# Minibinder design against a putative bacterial acyl-CoA thioester hydrolase

Target sequence: MSLPAKRIRDSQATLSQLMHLADANPLGNIHGGAVMRLVDEVGGVCAARHVGRPVVTVAIDSMSFHSPIFVGNLVTVRASLNYVGRTSMEVGVRVEAEDVLTGACTHTNSAYLVYVAKDENGEPVEVPPLLAETPEEERRMAEGKLRQEERVRRRRARESRQQS

Starting binder: GRLVSAKITVDGELTEELLADIAVFLLYIAFGHQEFRYDEDKNIYNEDDELVMSLKGVTPEELAEILDDVEFIYKKN

Backbone model:
């Protein structure tokens, strides 16, 4: 009846990219837009690997900005599933920037992105259940479930105000 | 475009440049990965170089109202 469960590690995605002058402002700071695009792309790959279907981004909850990124930094974006619902998937994404000349590495961004899987008609489709294999993965799954419950509560509250 | 729910947390300075970067990204998501760009005056253009909005002097709260269903959470250093 149900789809077979898949392990968190089966869908993990990583991308490293050397940041180019074309992505920077005149001061050499990489535009946040370039980073946010990488976050969504790598997060989308992770979600798509899990379900084997096209996915769309339906929520950003949350995306944080901690430190600037500079031209010449090696940016690494890592994505991993935290939690899945019936048709939805929350992906945690972490961004690090490395100064390759010094080896200094900073955590620059983090995000939780929510994707929904789509069938050939563009309708939401069920996704495989998610298997956590470690205590840390179990903790992230529990936290992701809480974030999903909060998102549903906030959506219902907004819908009620709009009906007023 | 597809409705996107967004909550943005900034742990540091939310510059006009970062705000514009966020706006363009949210439009990119909301319009199915359609490309947008902004100029030095923070005018935002679509793929056909048509002006879609201007962010000069726009606060994060005003942007959240324009984009609907967006929330900014930030701490100033």
């Amino acid at each position: 009846m149900s789809l077979p469960a898949k392990r968190i590690r089966d869908s993990q995605a990583t991308l490293s990219q050397l940041m180019h002058l074309a992505d920077a402002n005149p001061l050499g700071n990489i535009h946040g837009g370039a980073v946010m695009r990488l976050v969504d792309e790598v997060g989308g790959v992770c979600a798509a690997r899990h379900v084997g279907r096209p996915v769309v981004t339906v929520a950003i909850d949350s995306m944080s900005f901690h430190s600037p990124i500079f031209v010449g930094n090696l940016v690494t974006v890592r994505a991993s599933l935290n939690y899945v619902g019936r048709t939805s998937m929350e992906v945690g994404v972490r961004v690090e920037a490395e100064d390759v000349l010094t080896g200094a590495c900073t955590h620059t961004n983090s995000a939780y992105l929510v994707y929904v899987a789509k069938d050939e008609n563009g309708e939401p489709v069920e996704v495989p259940p998610l298997l956590a294999e470690t205590p840390e993965e179990e903790r992230r799954m529990a936290e992701g479930k809480l974030r999903q419950e909060e998102r549903v509560r906030r959506r219902r509250a907004r819908e009620s105000r709009q009906q007023s | 475009g597809r409705l996107v729910s967004a909550k943005i947390t900034v742990d540091g300075e939310l510059t006009e440049e970062l705000l514009a970067d966020i706006a363009v990204f949210l439009l990119y998501i909301a319009f199915g990965h359609q490309e947008f760009r902004y100029d030095e005056d923070k005018n935002i253009y679509n793929e056909d170089d048509e002006l879609v909005m201007s962010l000069k002097g726009v606060t994060p709260e005003e942007l959240a109202e324009i984009l609907d269903d967006v929330e900014f959470i930030y701490k100033k250093n």

All structures and binding changes described here are computational predictions, not experimental observations.

## Trial 1: F25W

F25W, in the binder's first helix, gives a predicted loss. Phe25 lies against the target's Met36, Arg37, Asp40, Ile60 and Met63. Tryptophan adds a hydrogen bond to the Met36 backbone but leaves Arg37, suggesting that the larger ring fits less well. The starting design remains the template.

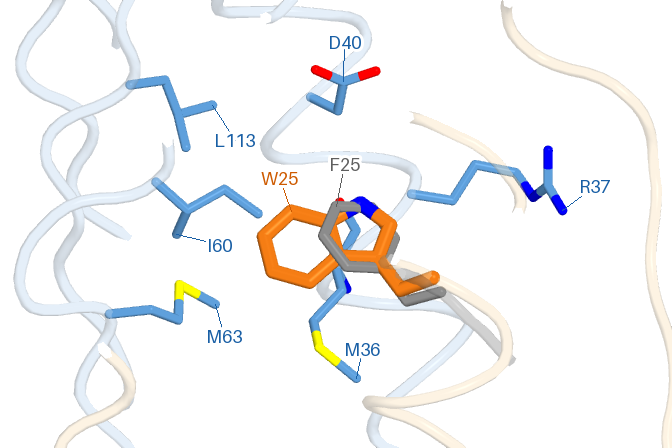
F25W near target Met36, Arg37, Asp40, Ile60 and Met63, with the old side chain gray, the new one orange and target residues blue. These views use one predicted model apiece and draw its polar contacts as dashes; some don't hold up in repeat predictions, and the text doesn't count them.

## Trial 2: D21E

D21E ranks about level with the template and is not kept. Asp21, in the same helix, sits against target His31, Gly32 and Gly33 and hydrogen-bonds to the Gly32 backbone. The longer glutamate bonds to His31 and the Gly33 backbone instead, apparently an even trade.

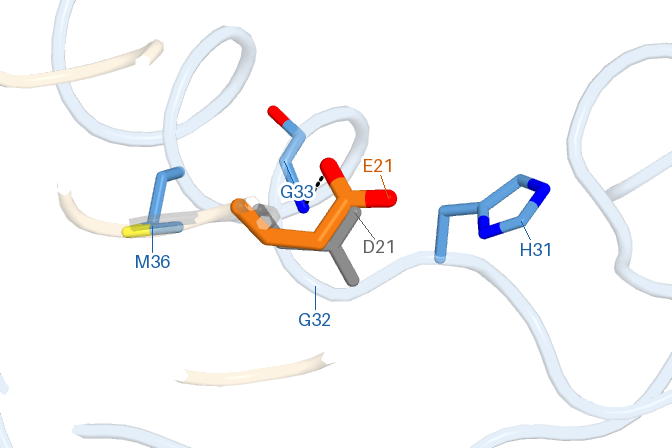
D21E beside target His31, Gly32, Gly33 and Met36.

## Trial 3: F25Y

F25Y is inferior by the score. Tyrosine gains a hydrogen bond to target Asp40 but, like tryptophan, gives up Arg37. The added polarity does not seem to repay the altered fit.

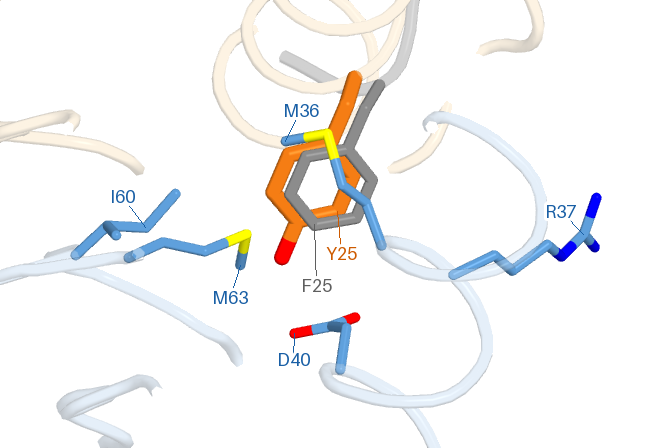
F25Y among target Met36, Arg37, Asp40, Ile60 and Met63.

## Trial 4: D21L

D21L ranks worse. Leucine only grazes target Gly32, Gly33 and Met36, and its side chain cannot replace aspartate's hydrogen bond. This exposed stretch of target backbone probably suits a polar partner.

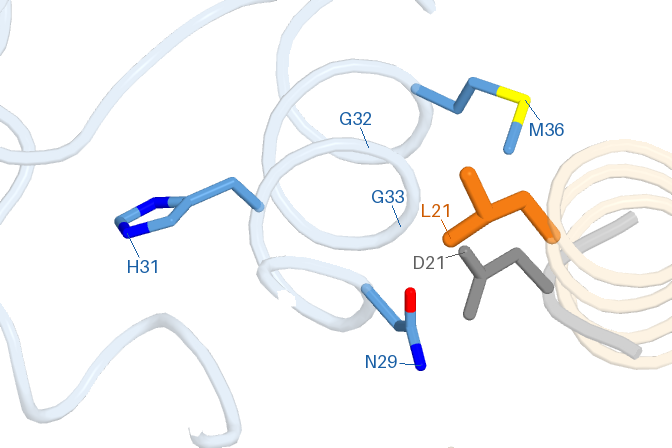
D21L near target His31, Gly32, Gly33 and Met36.

## Trial 5: I73T

I73T, in the binder's fifth strand, brings a large predicted gain and becomes the template. Neither side chain keeps a steady contact with the target. Elsewhere, binder Val10 and Asp11 gain contacts with target Phe65 and His66 respectively, while binder Phe25 loses target Met63. The effect may be indirect, as the contacts do not explain its size.

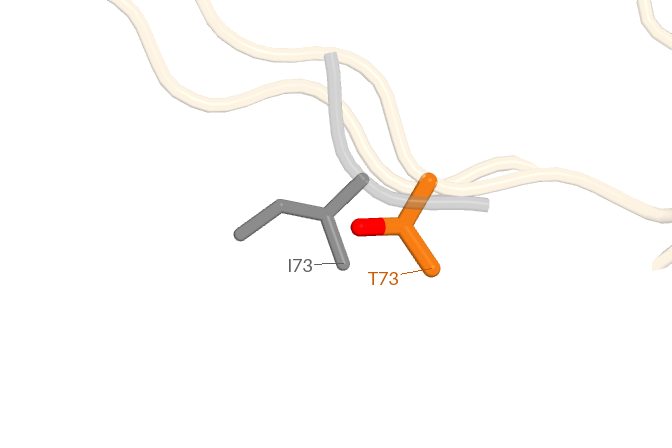
I73T, with no target residue close enough to draw.

## Trial 6: T9N

T9N ranks better and is carried forward. Thr9, in the binder's first strand, pairs through its backbone with target Met63 and Phe65 and touches Ser64. Asparagine keeps all this and adds hydrogen bonds to target Ser62 and Ser64, whose hydroxyls are natural partners for an amide. These bonds, and a new one between binder Asp11 and target His66, plausibly explain the improvement.

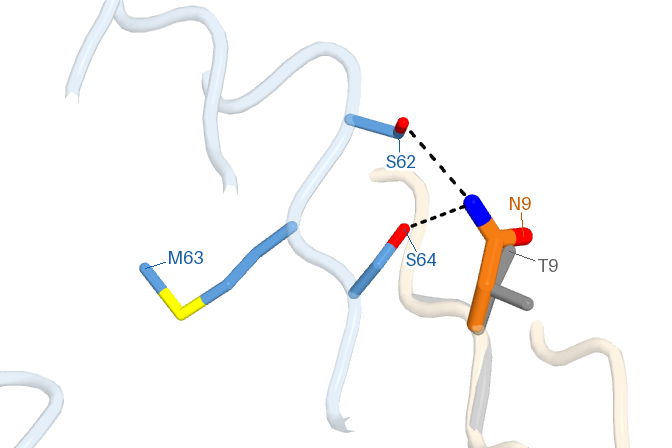
T9N opposite target Ser62, Met63 and Ser64.

## Trial 7: I8V, F25I, E35W

Together, I8V, F25I and E35W give a large predicted loss. Val8 still touches target Phe65, but Ile25 no longer reaches target Asp40 or Ile60. Trp35 rests against target Arg37 without the salt bridge that Glu35 makes. Reduced packing and the lost charge pair may both contribute.

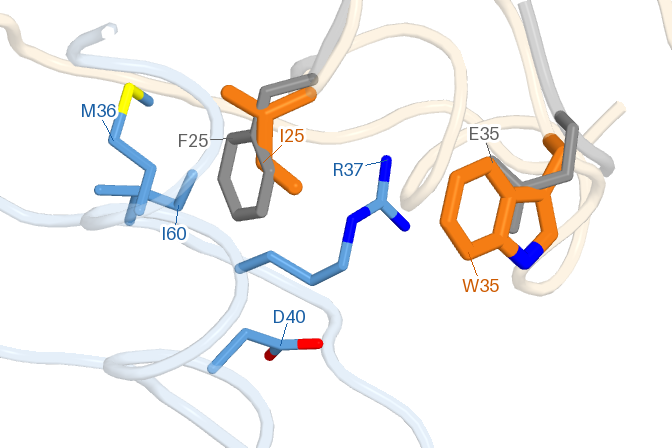
F25I and E35W near target Met36, Arg37, Asp40 and Ile60.

## Trial 8: S5E, K7P, N9V

The combination of S5E, K7P and N9V is far inferior by the score. Glu5 gains a salt bridge to target Arg154, but Pro7 loses lysine's backbone bonds to target Ile60 and Met63 and its salt bridge to Asp61. Val9 drops the bonds to the target's two serines. Proline lacks the backbone NH used in strand pairing, making it a likely culprit, though it is not tested alone.

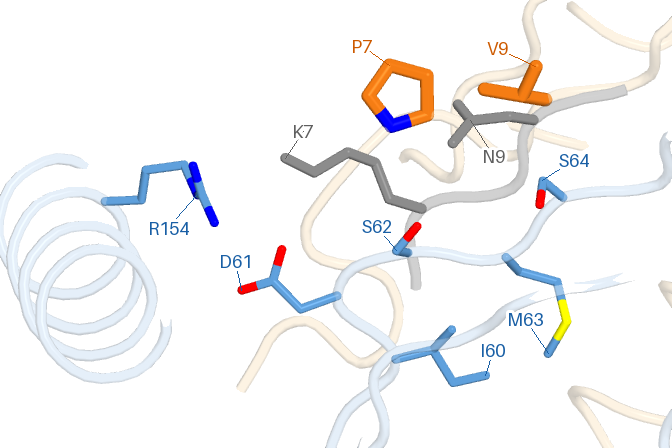
N9V and K7P along target Ile60 to Ser64, with Arg154.

## Trial 9: L3F, A6R, I8R

With L3F, A6R and I8R, the design ranks far worse. The model cannot place the binder reliably, so the new contacts are unknown. In the template, Leu3 brushes target Val58, Ala6 meets Ile60 and Ile8 meets Phe65. Long, charged arginines are probably poor partners for those last two hydrophobic residues.

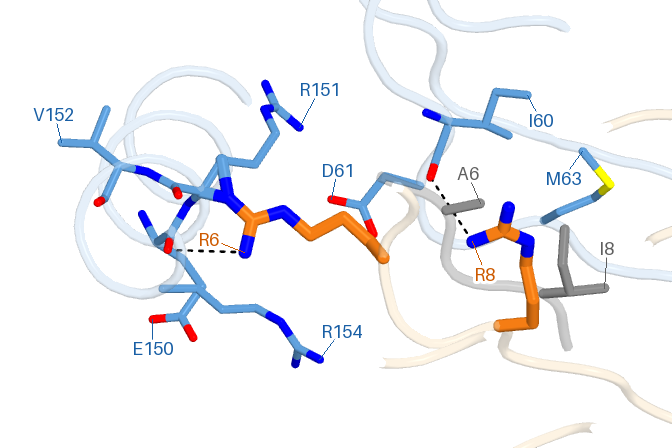
A6R and I8R, shown with target Ile60, Asp61, Met63 and Arg154.

## Trial 10: S5A

S5A leaves the score essentially unchanged, and the template stays. Both serine and alanine bond to target Ile60 through the backbone, so the hydroxyl appears dispensable.

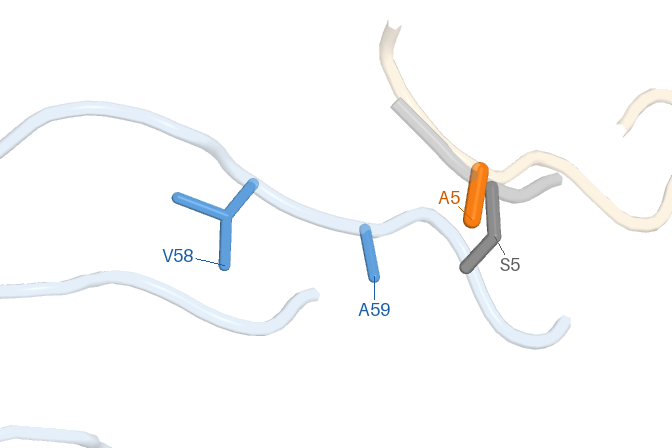
S5A beside target Val58 and Ala59.

## Trial 11: D21Q

D21Q produces a predicted loss. Glutamine keeps the template's hydrogen bonds to target His31 and the Gly32 backbone but loses its packing against Gly32 and Gly33. Binder Glu17 also leaves target Asn25 and His31. Since glutamate is tolerated at position 21 while glutamine and leucine rank worse, negative charge may matter.

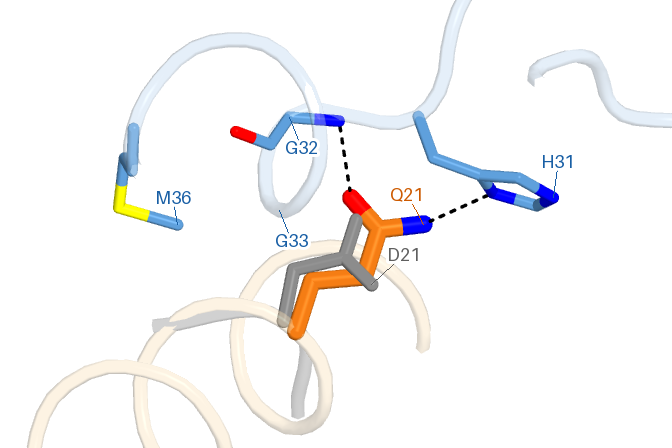
D21Q near target His31, Gly32, Gly33 and Met36.

## Trial 12: K7R, L26Q, I29L

K7R, L26Q and I29L together are superior by the score, and all enter the template. Arg7 retains the strand pairing and the salt bridge to target Asp61, and now touches target Arg154 despite their like charges. Gln26 only skims target Ile60, as leucine does, and Leu29 keeps isoleucine's contact with target Thr57. These modest differences do not single out a cause.

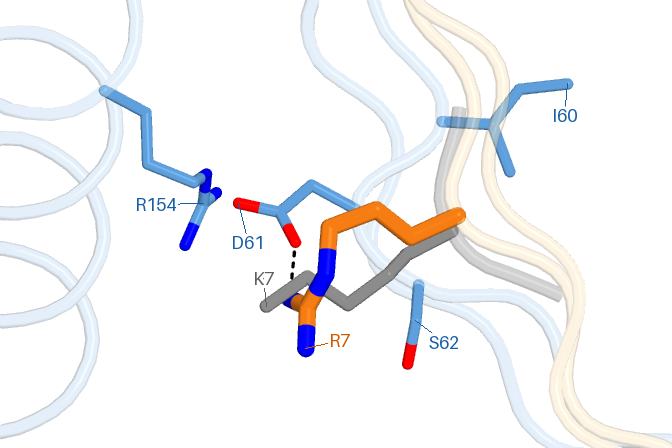
K7R near target Ile60, Asp61, Ser62 and Arg154.

## Trial 13: L29F

L29F ranks far worse. In the first helix, the ring keeps leucine's contact with target Thr57 and also reaches Asp40. However, binder Arg2 loses target Val56 and Thr57, and binder Ser5 loses its backbone bond to target Val58. The extra bulk may crowd this end of the interface.

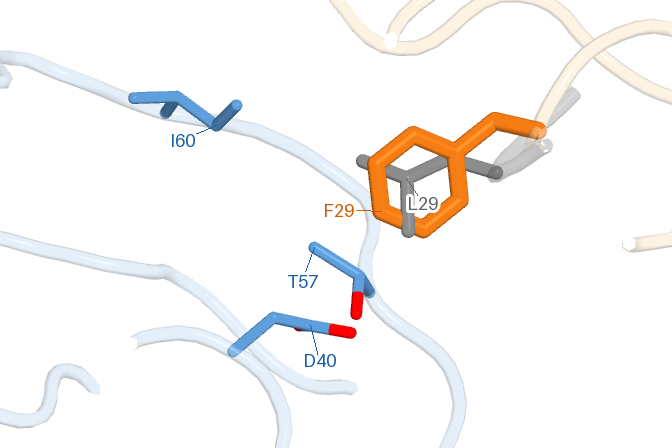
L29F among target Asp40, Thr57 and Ile60.

## Trial 14: E35R

E35R leads to a predicted loss. In this binder loop, a salt bridge to target Arg37 gives way to two neighboring positive charges, which probably repel. The same Arg2 and Ser5 contacts vanish as with L29F, so their loss is not specific to either change.

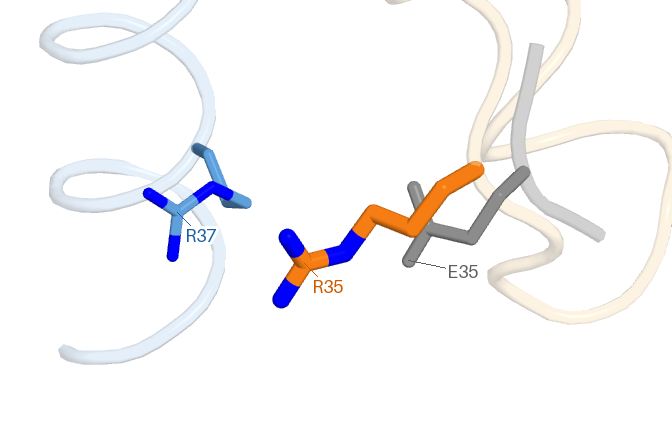
E35R beside target Arg37.

## Trial 15: V4T, L18D, E35L

V4T, L18D and E35L combine for a large predicted loss. Thr4 extends valine's contact with target Val58 to Thr57, Ala59 and Ile60. Asp18 hydrogen-bonds to target His66 but puts a charge against Phe65, where leucine offers a hydrophobic surface. Leu35 loses target Arg37 entirely. Either of the last two changes could outweigh the added contacts.

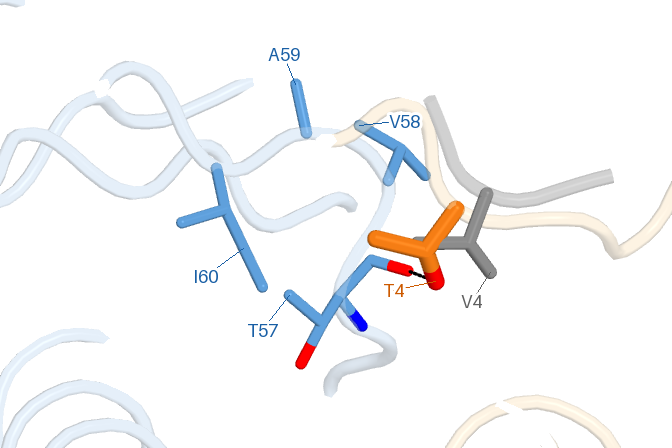
V4T along target Thr57, Val58, Ala59 and Ile60.

## Trial 16: F25I

On its own, F25I is inferior by the score. Isoleucine holds target Met36 and Arg37 and picks up Gly33, but again misses Asp40 and Ile60. Of the side chains tried here, only phenylalanine touches Met36, Arg37, Asp40 and Ile60 at once, which may explain its advantage.

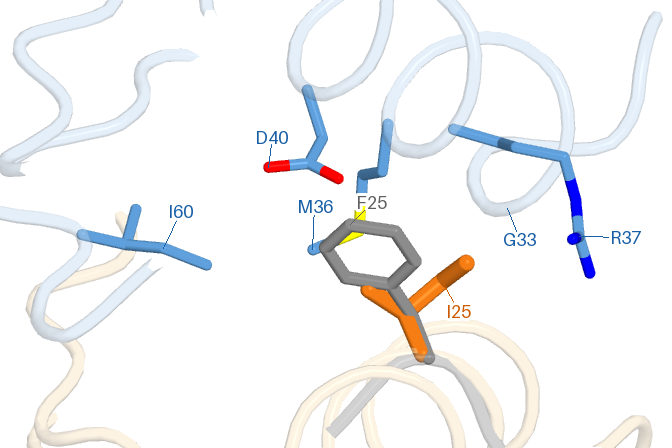
F25I near target Gly33, Met36, Arg37, Asp40 and Ile60.

## Trial 17: Y28A

Y28A ranks worse. Tyr28, in the first helix, lies against target Arg37, whereas alanine makes no lasting contact. Aromatic rings often pair well with arginine, so removing this one is a plausible cost.

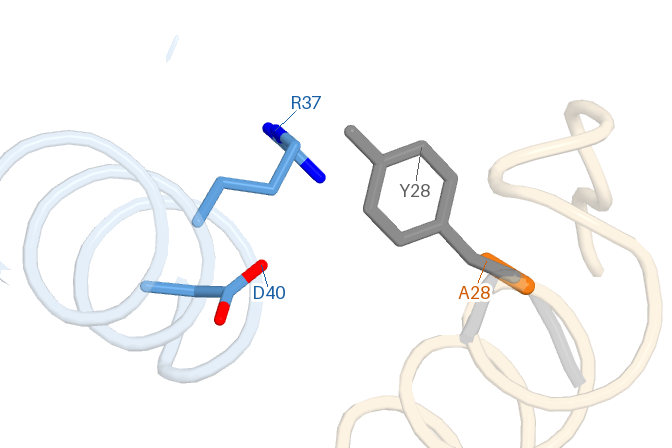
Y28A near target Arg37 and Asp40.

## The best design

The best design comes from trial 12 and carries K7R, T9N, L26Q, I29L and I73T. It ranks far better than the start, and its interface is predicted with confidence.

Final sequence: GRLVSARINVDGELTEELLADIAVFQLYLAFGHQEFRYDEDKNIYNEDDELVMSLKGVTPEELAEILDDVEFTYKKN

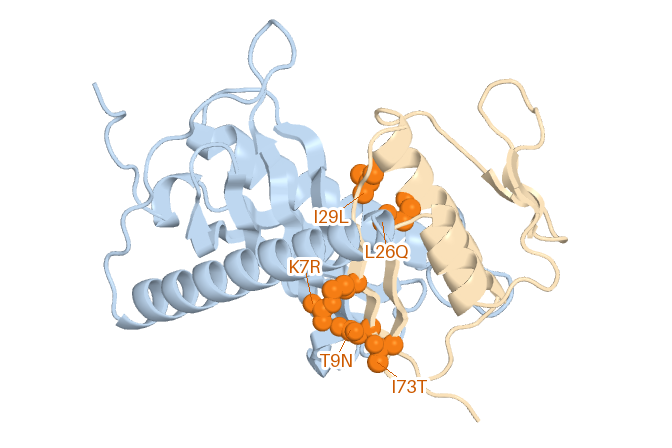
The final complex, with the target pale blue, the binder pale orange and side chains that differ from the start as orange spheres.

## What the target wants

The predictions favor a binder strand, spanning positions 5 to 9 and continuing to Asp11, whose backbone pairs with the target between Val58 and Phe65. Along it, they favor nonpolar residues at 6 and 8 facing target Ile60 and Phe65, a positive charge at 7 for target Asp61, and asparagine at 9 for target Ser62 and Ser64.

In the binder's helix, the favored pattern is leucine at 18 against target Phe65, an acid at 21 by target His31 to Gly33, and phenylalanine at 25 spanning target Met36, Arg37, Asp40 and Ile60. Position 29 suits an aliphatic side chain next to target Thr57. Binder Tyr28 and Glu35 supply a ring and an opposite charge for target Arg37. Away from the interface, threonine is preferred over isoleucine at 73, for unclear reasons.

The predictions argue against a neutral residue at 21, enlarging or shrinking the side chain at 25, alanine at 28, phenylalanine at 29 and a positive charge at 35. On weaker evidence from combined changes, they also disfavor proline in the pairing strand and charges at the nonpolar positions 6, 8 and 18.